Side-chain swaps in a nanobody modelled against a DNA-binding protein

The site on this DNA-binding protein posed a problem of mixed chemistry. Its helices and loops placed aromatic and aliphatic side chains beside charged groups and backbone atoms, so a binder had to cover oily surface without stranding polar partners. The binder was a 114-residue nanobody with three binding loops, CDR1 to CDR3, numbered sequentially rather than by an antibody scheme. All structures and binding effects described here, however plausible, were computed and not measured.

Target sequence: MRPFLTSDDVMAITGYSRSQAYLIISELNRELEKQGYMTRRGCVPSRFFCKKYFVDEDQVEEVLTCNTVLAQSAAPI

Starting nanobody: QVQLVESGGGLVQAGGSLRLSCAASGSISSFFFMGWYRQAPGKQRELVAAINRFGSIYYADSVKGRFTLSRDNAKNTVYLQMNSLKPEDTAVYYCNVGPLSGYWGQGTQVTVSS

Predicted starting complex, target first:
């Protein structure tokens, strides 16, 4: 399980646009800041995302691994 | 921007049933997450049931076994079947898809009398 999700990761998991992915990341990071955690723009802890959206971590890893495998199998230039 | 419209609320006696509906302006199969929330006067809004794109369903402990969430893609609607209602279920009920909604709607009032 990757420790953080980027906007690209959130787009892959949700099927949403980049602007919508940034809204999700921003909202989750605002919640973490209210709890006293430091955050970084453009990424969010993967376990926190899964907790807030009731997503199985194995399902997230499957989606992100499948997307990586497809990109690696693309024909070389 | 997605618009969500809640309906099906009303006044019911304890032990009764209601079925809430959430109609969306877009296809419900395109949403990653949809949650039913409720807010009683003077309390924070709480999540009572949710479904995600992967088919996982969540229920709050206070409603497990009494509430059932379902989807009907043909009608583009998500339902919350509420059975064995209690006075403590009295609240305004909202459906929401997270940040994509932009706003909480007006909701639908559920009032359970003894």
């Amino acid at each position: 399980m990757r420790p953080f999700l980027t906007s690209d990761d959130v787009m892959a998991i949700t099927g949403y646009s980049r602007s919508q992915a940034y809204l999700i990341i921003s909202e989750l990071n605002r919640e973490l800041e209210k709890q006293g955690y430091m955050t970084r723009r453009g990424c969010v802890p993967s376990r926190f995302f899964c907790k807030k959206y009731f997503v199985d971590e194995d399902q997230v890893e499957e989606v992100l691994t499948c997307n990586t495998v497809l990109a690696q199998s693309a024909a070389p230039i | 921007q997605v618009q969500l419209v809640e309906s099906g609320g009303g006044l019911v006696q304890a032990g009764g049933s209601l079925r809430l509906s959430c109609a969306a302006s877009g296809s419900i199969s395109s949403f990653f997450f949809m949650g039913w929330y409720r807010q009683a006067p003077g309390k924070q809004r709480e999540l009572v049931a949710a479904i995600n794109r992967f088919g996982s369903i969540y229920y709050a402990d206070s409603v497990k076994g009494r509430f059932t969430l379902s989807r009907d893609n043909a009608k583009n609607t998500v339902y919350l079947q509420m059975n064995s209602l209690k006075p403590e279920d009295t609240a305004v009920y909202y459906c929401n898809v997270g940040p994509l909604s932009g706003y909480w709607g007006q909701g639908t009032q559920v009032t359970v009398s003894s």

A script chose the swaps, all on the binder, and each round was compared with the running best, initially the starting nanobody.

Round 1 made two CDR2 swaps, Phe54 to Tyr and Ser56 to Arg. The phenylalanine had rested against target Ile13, Val55, Gln59 and Val63, while the serine only grazed target Phe54 and Gln59. The variant was a poorer predicted binder. Tyr54 hydrogen-bonded to the backbone of target Ile13 but left Val55, and Arg56 formed a salt bridge with target Asp56. The new polar links may not have repaid the lost nonpolar contact.

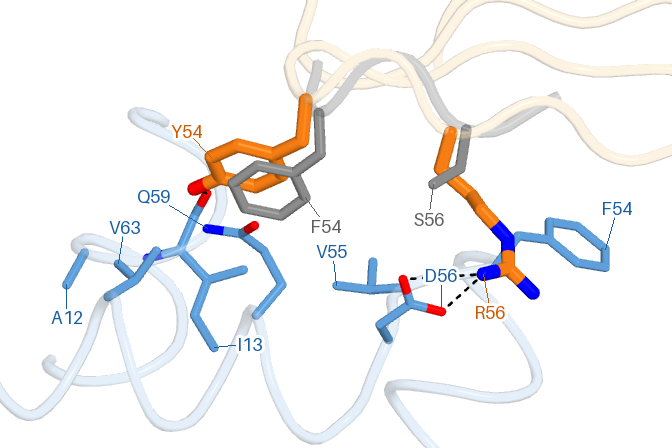
Phe54 to Tyr and Ser56 to Arg near target Ile13, Val55 and Asp56, with old side chains gray, new ones orange and target residues blue. Here and below, any dashes link polar atoms that lie close in one sampled model; some don't hold up in repeat predictions, and the text doesn't count them.

Round 2 repeated both swaps and added Phe33 to Tyr, at a CDR1 position touching target Tyr53 and Phe54. The result was a predicted loss. Tyr33 kept its aromatic neighbours, but the binder shifted and, as before, its Phe32 parted from target Phe49. The swaps shared with round 1 may again have been responsible.

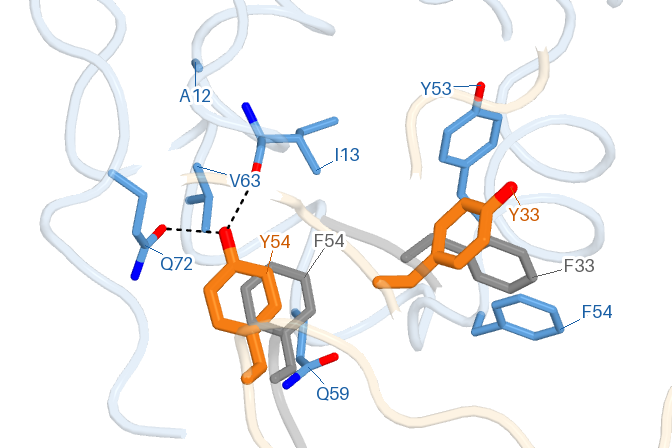
Phe54 to Tyr and Phe33 to Tyr, with target Ile13, Tyr53, Phe54 and Val63.

Round 3 paired Tyr58 to Ile in CDR2 with Gly102 to Ala in CDR3. The tyrosine had leaned on target Phe54, and the glycine had no lasting partner. A large predicted loss followed, and the binder could not be placed reliably. Removing a ring or stiffening the loop could each have contributed.

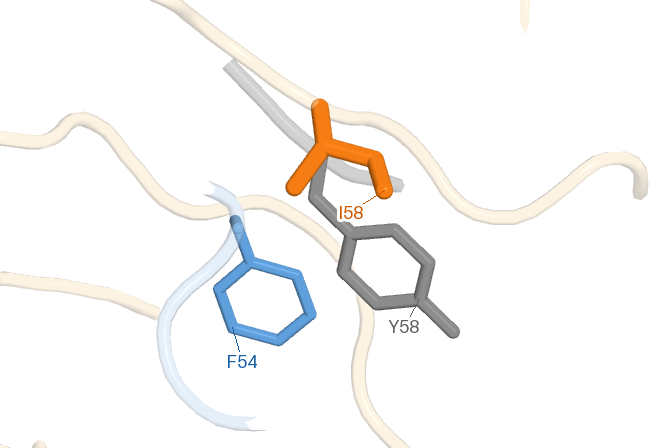
Tyr58 to Ile beside target Phe54.

Round 4 combined Ser56 to Arg with Pro99 to Gln and Leu100 to Ile in CDR3. The proline had covered target Leu23 and Ile24, and the leucine target Tyr16 and Gln20. This design was inferior by the score. Arg56 again reached target Asp56, Gln99 turned to target Tyr53 and the Lys52 backbone, and Ile100 retained only Gln20. Withdrawing from the aliphatic helix surface was a plausible cost.

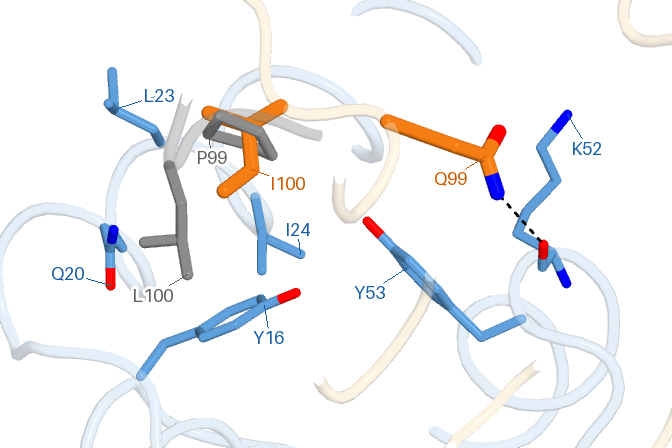
Pro99 to Gln and Leu100 to Ile near target Gln20, Ile24 and Lys52, with the old binder laid onto the new pose.

Round 5 brought together Phe33 to Tyr, Ser56 to Arg and Leu100 to Ile, at positions facing target Tyr53, Phe54 and Tyr16, respectively. It gave a poorer predicted binder. Tyr33 and Arg56 found no new partners, while Ile100 moved to target Leu23, Ile24 and Glu27. Isoleucine branches nearer the backbone than leucine does, which may have disturbed the loop.

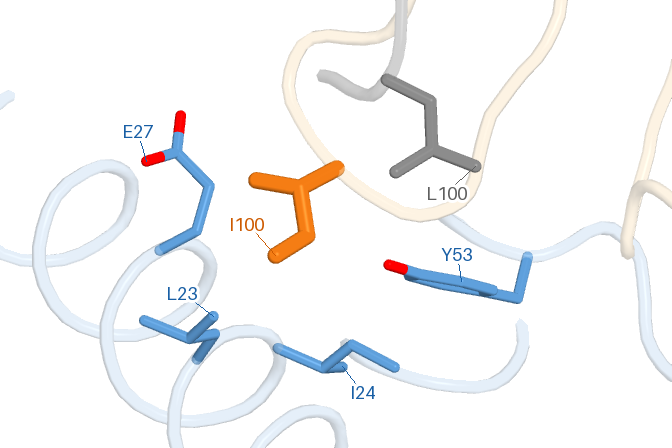
Leu100 to Ile near target Leu23, Ile24 and Glu27, with the old binder laid onto the new pose.

Round 6 tried Phe32 to Leu, Tyr58 to His and Leu100 to Gln. In CDR1, Phe32 had nestled among target Ile13, Thr14, Tyr16, Phe49, Tyr53 and Val55, while the other two had touched target Phe54 and Tyr16, respectively. The outcome was a predicted loss, with no dependable binding geometry. Each swap reduced nonpolar surface, though their effects could not be separated.

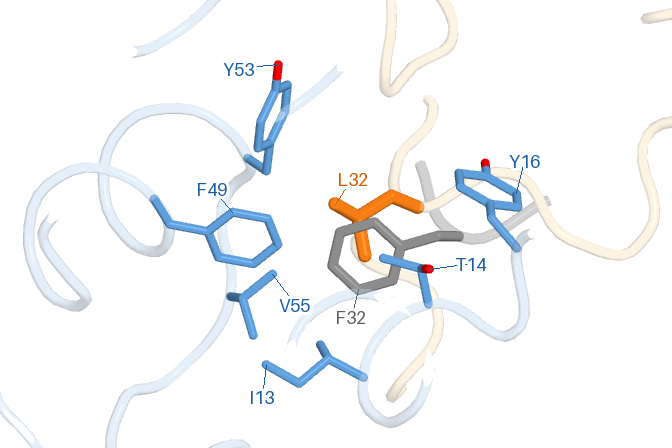
Phe32 to Leu among target Ile13, Tyr16, Phe49 and Tyr53.

Round 7 changed Phe32 to Gln in that same pocket, Arg53 to Leu and Tyr58 to Trp. Arg53, in CDR2, had hydrogen-bonded to the backbone of target Thr14, and Tyr58 had met target Phe54. The variant was far inferior by the score, and its placement was uncertain. A polar amide probably suited the oily pocket badly, although the other swaps may have shared the blame.

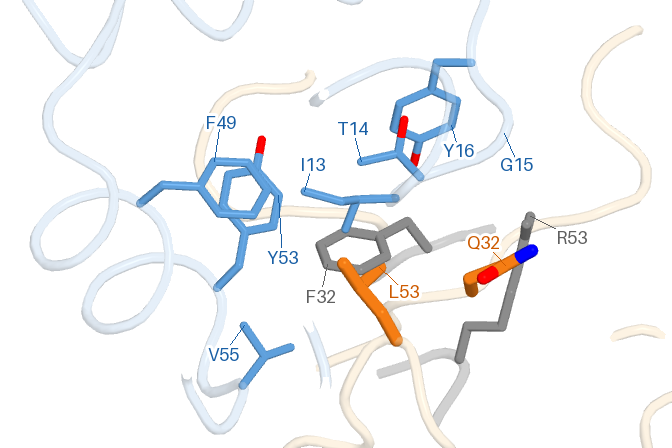
Phe32 to Gln and Arg53 to Leu, with target Thr14, Tyr16 and Phe49.

Round 8 changed Arg53 to Gly and Pro99 to Leu, replacing the partners of the target's Thr14 backbone and its Leu23 and Ile24. This was a better predicted binder and became the running best. Gly53 made no stable contact, but Leu99 spanned target Tyr16, Gln20 and Ile24, displacing binder Leu100 from the first two. Target Tyr16 also gained contact with binder Ile28 and hydrogen bonds to the backbones of binder Phe33 and Val97. Trading proline's rigid ring for a longer oily chain may have let CDR3 settle, though neither swap was tested alone.

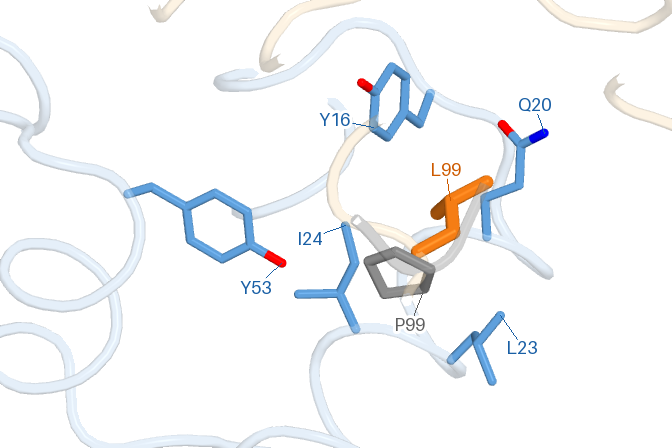
Pro99 to Leu among target Tyr16, Gln20, Leu23 and Ile24.

Round 9 introduced Phe33 to Tyr, Gly53 to Lys and Ser56 to Arg. Phe33 had touched target Tyr53 and Phe54 and bonded to Tyr16, the glycine had been unengaged, and the serine had skimmed target Phe54 and Gln59. A predicted gain made this the running best. Tyr33 kept the aromatic contacts without the Tyr16 bond, Lys53 hydrogen-bonded to the backbone of target Ile13, and Arg56 lay against target Phe54. Binder Ser27 also bonded to target Gln20. Long basic side chains can both cover rings and donate hydrogen bonds, which may have helped. Tyr33 and Arg56 had appeared in earlier predicted losses, so context evidently mattered.

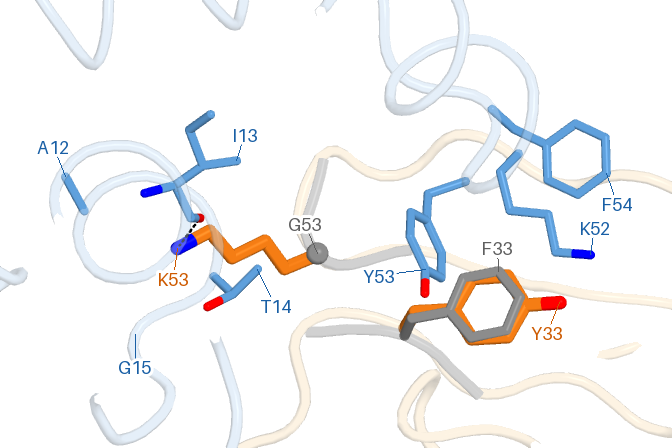
Phe33 to Tyr and Gly53 to Lys, with target Ile13, Tyr53 and Phe54.

Round 10 tested Ser30 to Glu, Phe54 to Tyr and Tyr58 to Pro. The serine had brushed target Tyr16, the phenylalanine had met target Val55, Gln59 and Val63, and the tyrosine had flanked target Phe54. The design was a much poorer predicted binder, with no trustworthy pose. Proline removed both a ring contact and a backbone hydrogen-bond donor, one of several possible causes.

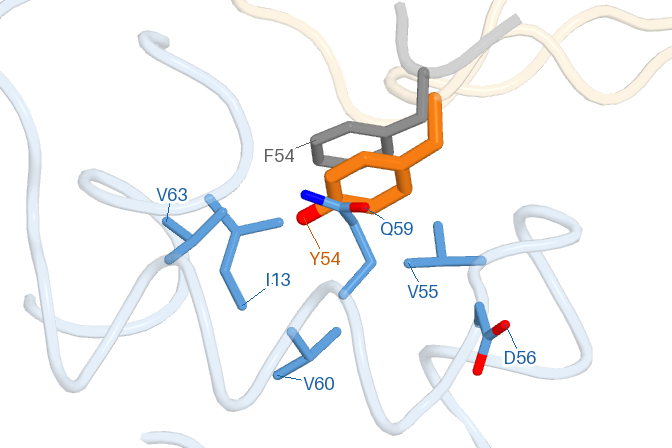
Phe54 to Tyr near target Val55, Gln59 and Val63, with the variant laid onto the earlier design's pose.

Round 11 made the swaps Phe54 to Ser, facing target Val55 and Val63, and Val97 to Met, where the CDR3 backbone bonded to target Tyr16. By the score, the variant was inferior. Met97 kept that bond and added contact with Tyr16, but Ser54 scarcely reached target Gln59. Leaving the valines uncovered probably outweighed anything the methionine offered.

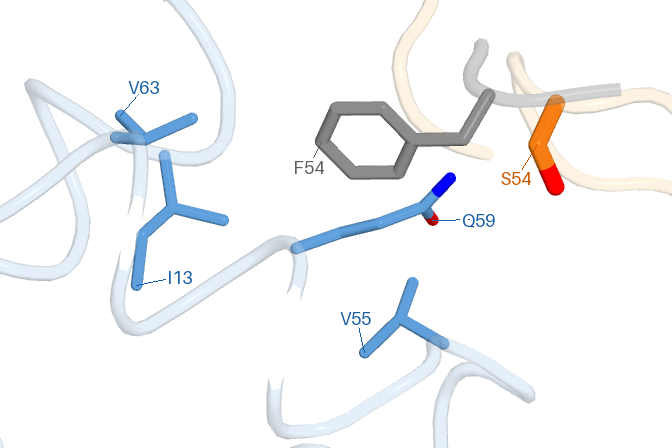
Phe54 to Ser, with target Val55, Gln59 and Val63.

Round 12 changed Phe31 to Asp, at the fringe of target Tyr16, and Arg56 to Phe, beside target Phe54. The predicted loss was large, and no convincing complex emerged. The modest original contacts did not explain so large an effect.

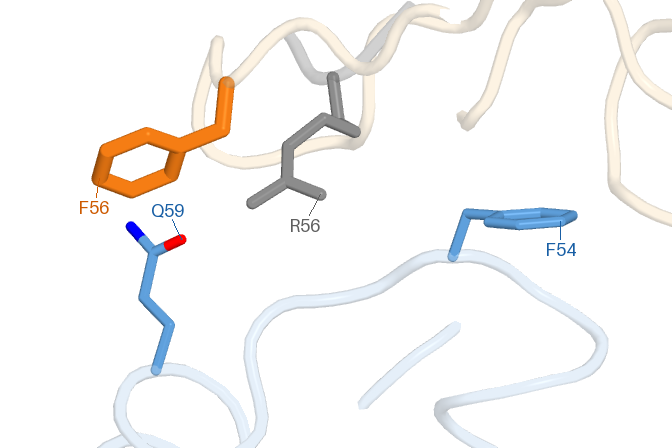
Arg56 to Phe near target Phe54 and Gln59.

Round 13 coupled Tyr58 to Asn, next to target Phe54, with Leu100 to Ile. The leucine by then lay along target Glu27 and Lys52. The pair produced a poorer predicted binder. Asn58 still touched target Phe54, but Ile100 lost Lys52 and only brushed Glu27, and binder Phe54 slipped off target Val63. Both shorter side chains probably covered less of the target.

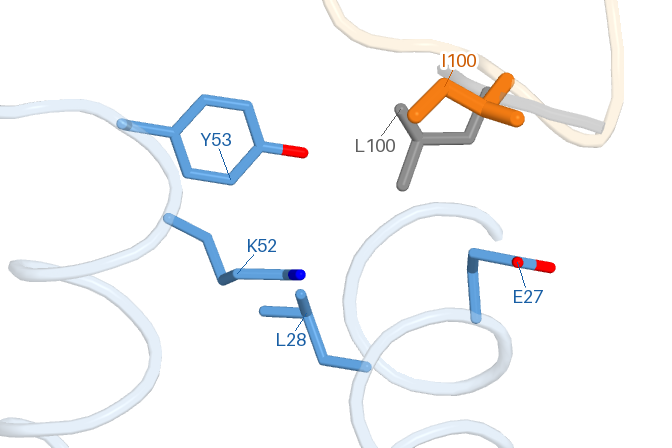
Leu100 to Ile, with target Glu27, Leu28 and Lys52.

Round 14 comprised Ser27 to Asn, Phe32 to Asp and Tyr103 to Phe. These residues had, respectively, bonded to target Gln20, filled the pocket by target Tyr16 and Phe49, and touched target Leu23. The variant proved far inferior by the score and could not be positioned with confidence. Placing a carboxylate among nonpolar side chains seemed the likeliest cause.

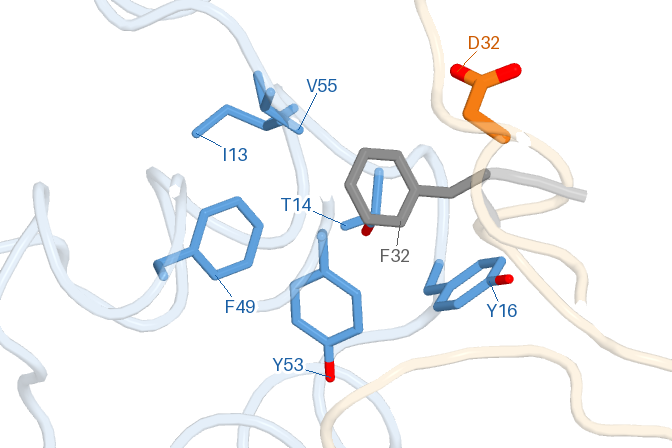
Phe32 to Asp among target Ile13, Tyr16, Phe49 and Tyr53, with the variant laid onto the earlier design's pose.

Round 15 took Arg56 to Ser, beside target Phe54, and Gly98 to Ile, where the CDR3 backbone bonded to target Tyr53. A predicted loss resulted. Ser56 made only glancing contact. Ile98 reached target Tyr16, Ile24 and Tyr53, but the backbone bonds from binder positions 97 and 98 disappeared. The added bulk may have pushed the loop out of alignment.

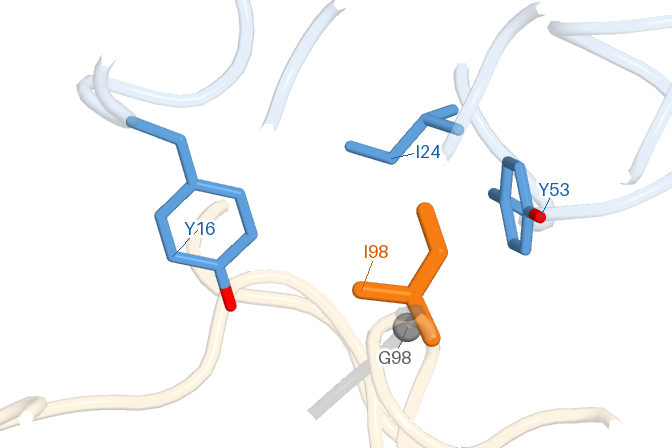
Gly98 to Ile among target Tyr16, Ile24 and Tyr53.

Round 16 joined Phe32 to Leu, in the nonpolar pocket, with Tyr58 to Lys, beside target Phe54. This design was a far poorer predicted binder. Leu32 stayed in the pocket but no longer reached target Ile13 or Val55, and Lys58 found no steady partner. An underfilled pocket and a less covered target ring offered a likely explanation.

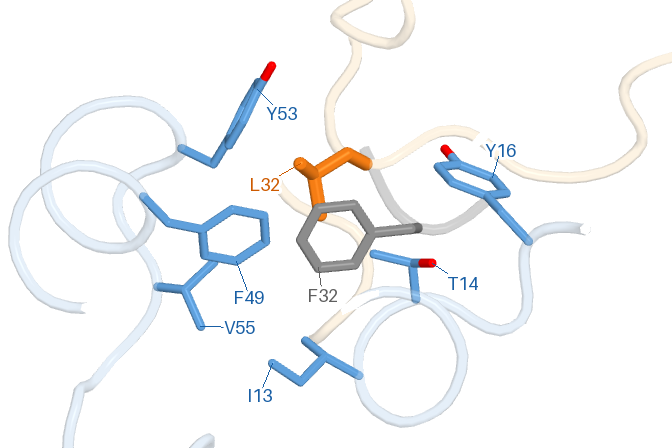
Phe32 to Leu, with target Ile13, Phe49, Tyr53 and Val55.

The best design overall was that of round 9, carrying Tyr33, Lys53, Arg56 and Leu99. It was a far better predicted binder than the starting nanobody, although its modelled interface was only moderately certain.

Final nanobody: QVQLVESGGGLVQAGGSLRLSCAASGSISSFFYMGWYRQAPGKQRELVAAINKFGRIYYADSVKGRFTLSRDNAKNTVYLQMNSLKPEDTAVYYCNVGLLSGYWGQGTQVTVSS

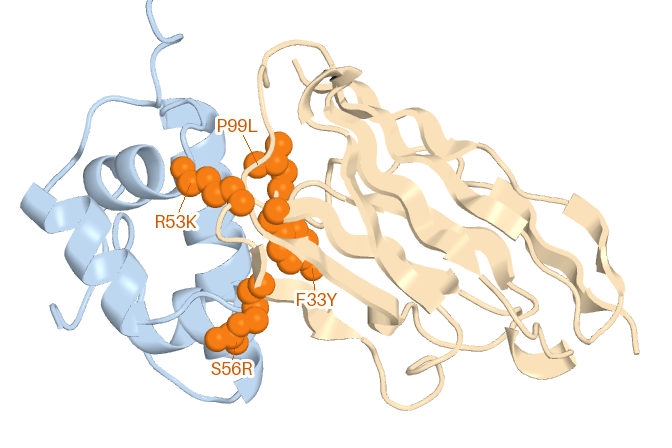
The whole final complex, with the target pale blue, the binder pale orange and side chains differing from the start as orange spheres.

Because swaps always came in groups, preferences at single positions remained inferences. The predictions favored aromatic anchors on the binder: Phe32 filling the pocket lined by target Ile13, Tyr16, Phe49 and Tyr53, Phe54 covering target Val55 and Val63, and Tyr33 and Tyr58 around target Phe54, supported by framework Leu47. In CDR2 they favored long basic side chains, with Lys53 reaching the backbone of target Ile13 and Arg56 lying on the target's Phe54 ring. In CDR3 they favored Leu99 over target Tyr16 and Ile24, leucine at 100, and glycine at 98, preserving backbone bonds to target Tyr16 and Tyr53. They disfavored smaller or more polar residues at binder positions 32 and 54, every replacement tried for Tyr58, and new salt bridges or hydrogen bonds obtained at the expense of nonpolar contact.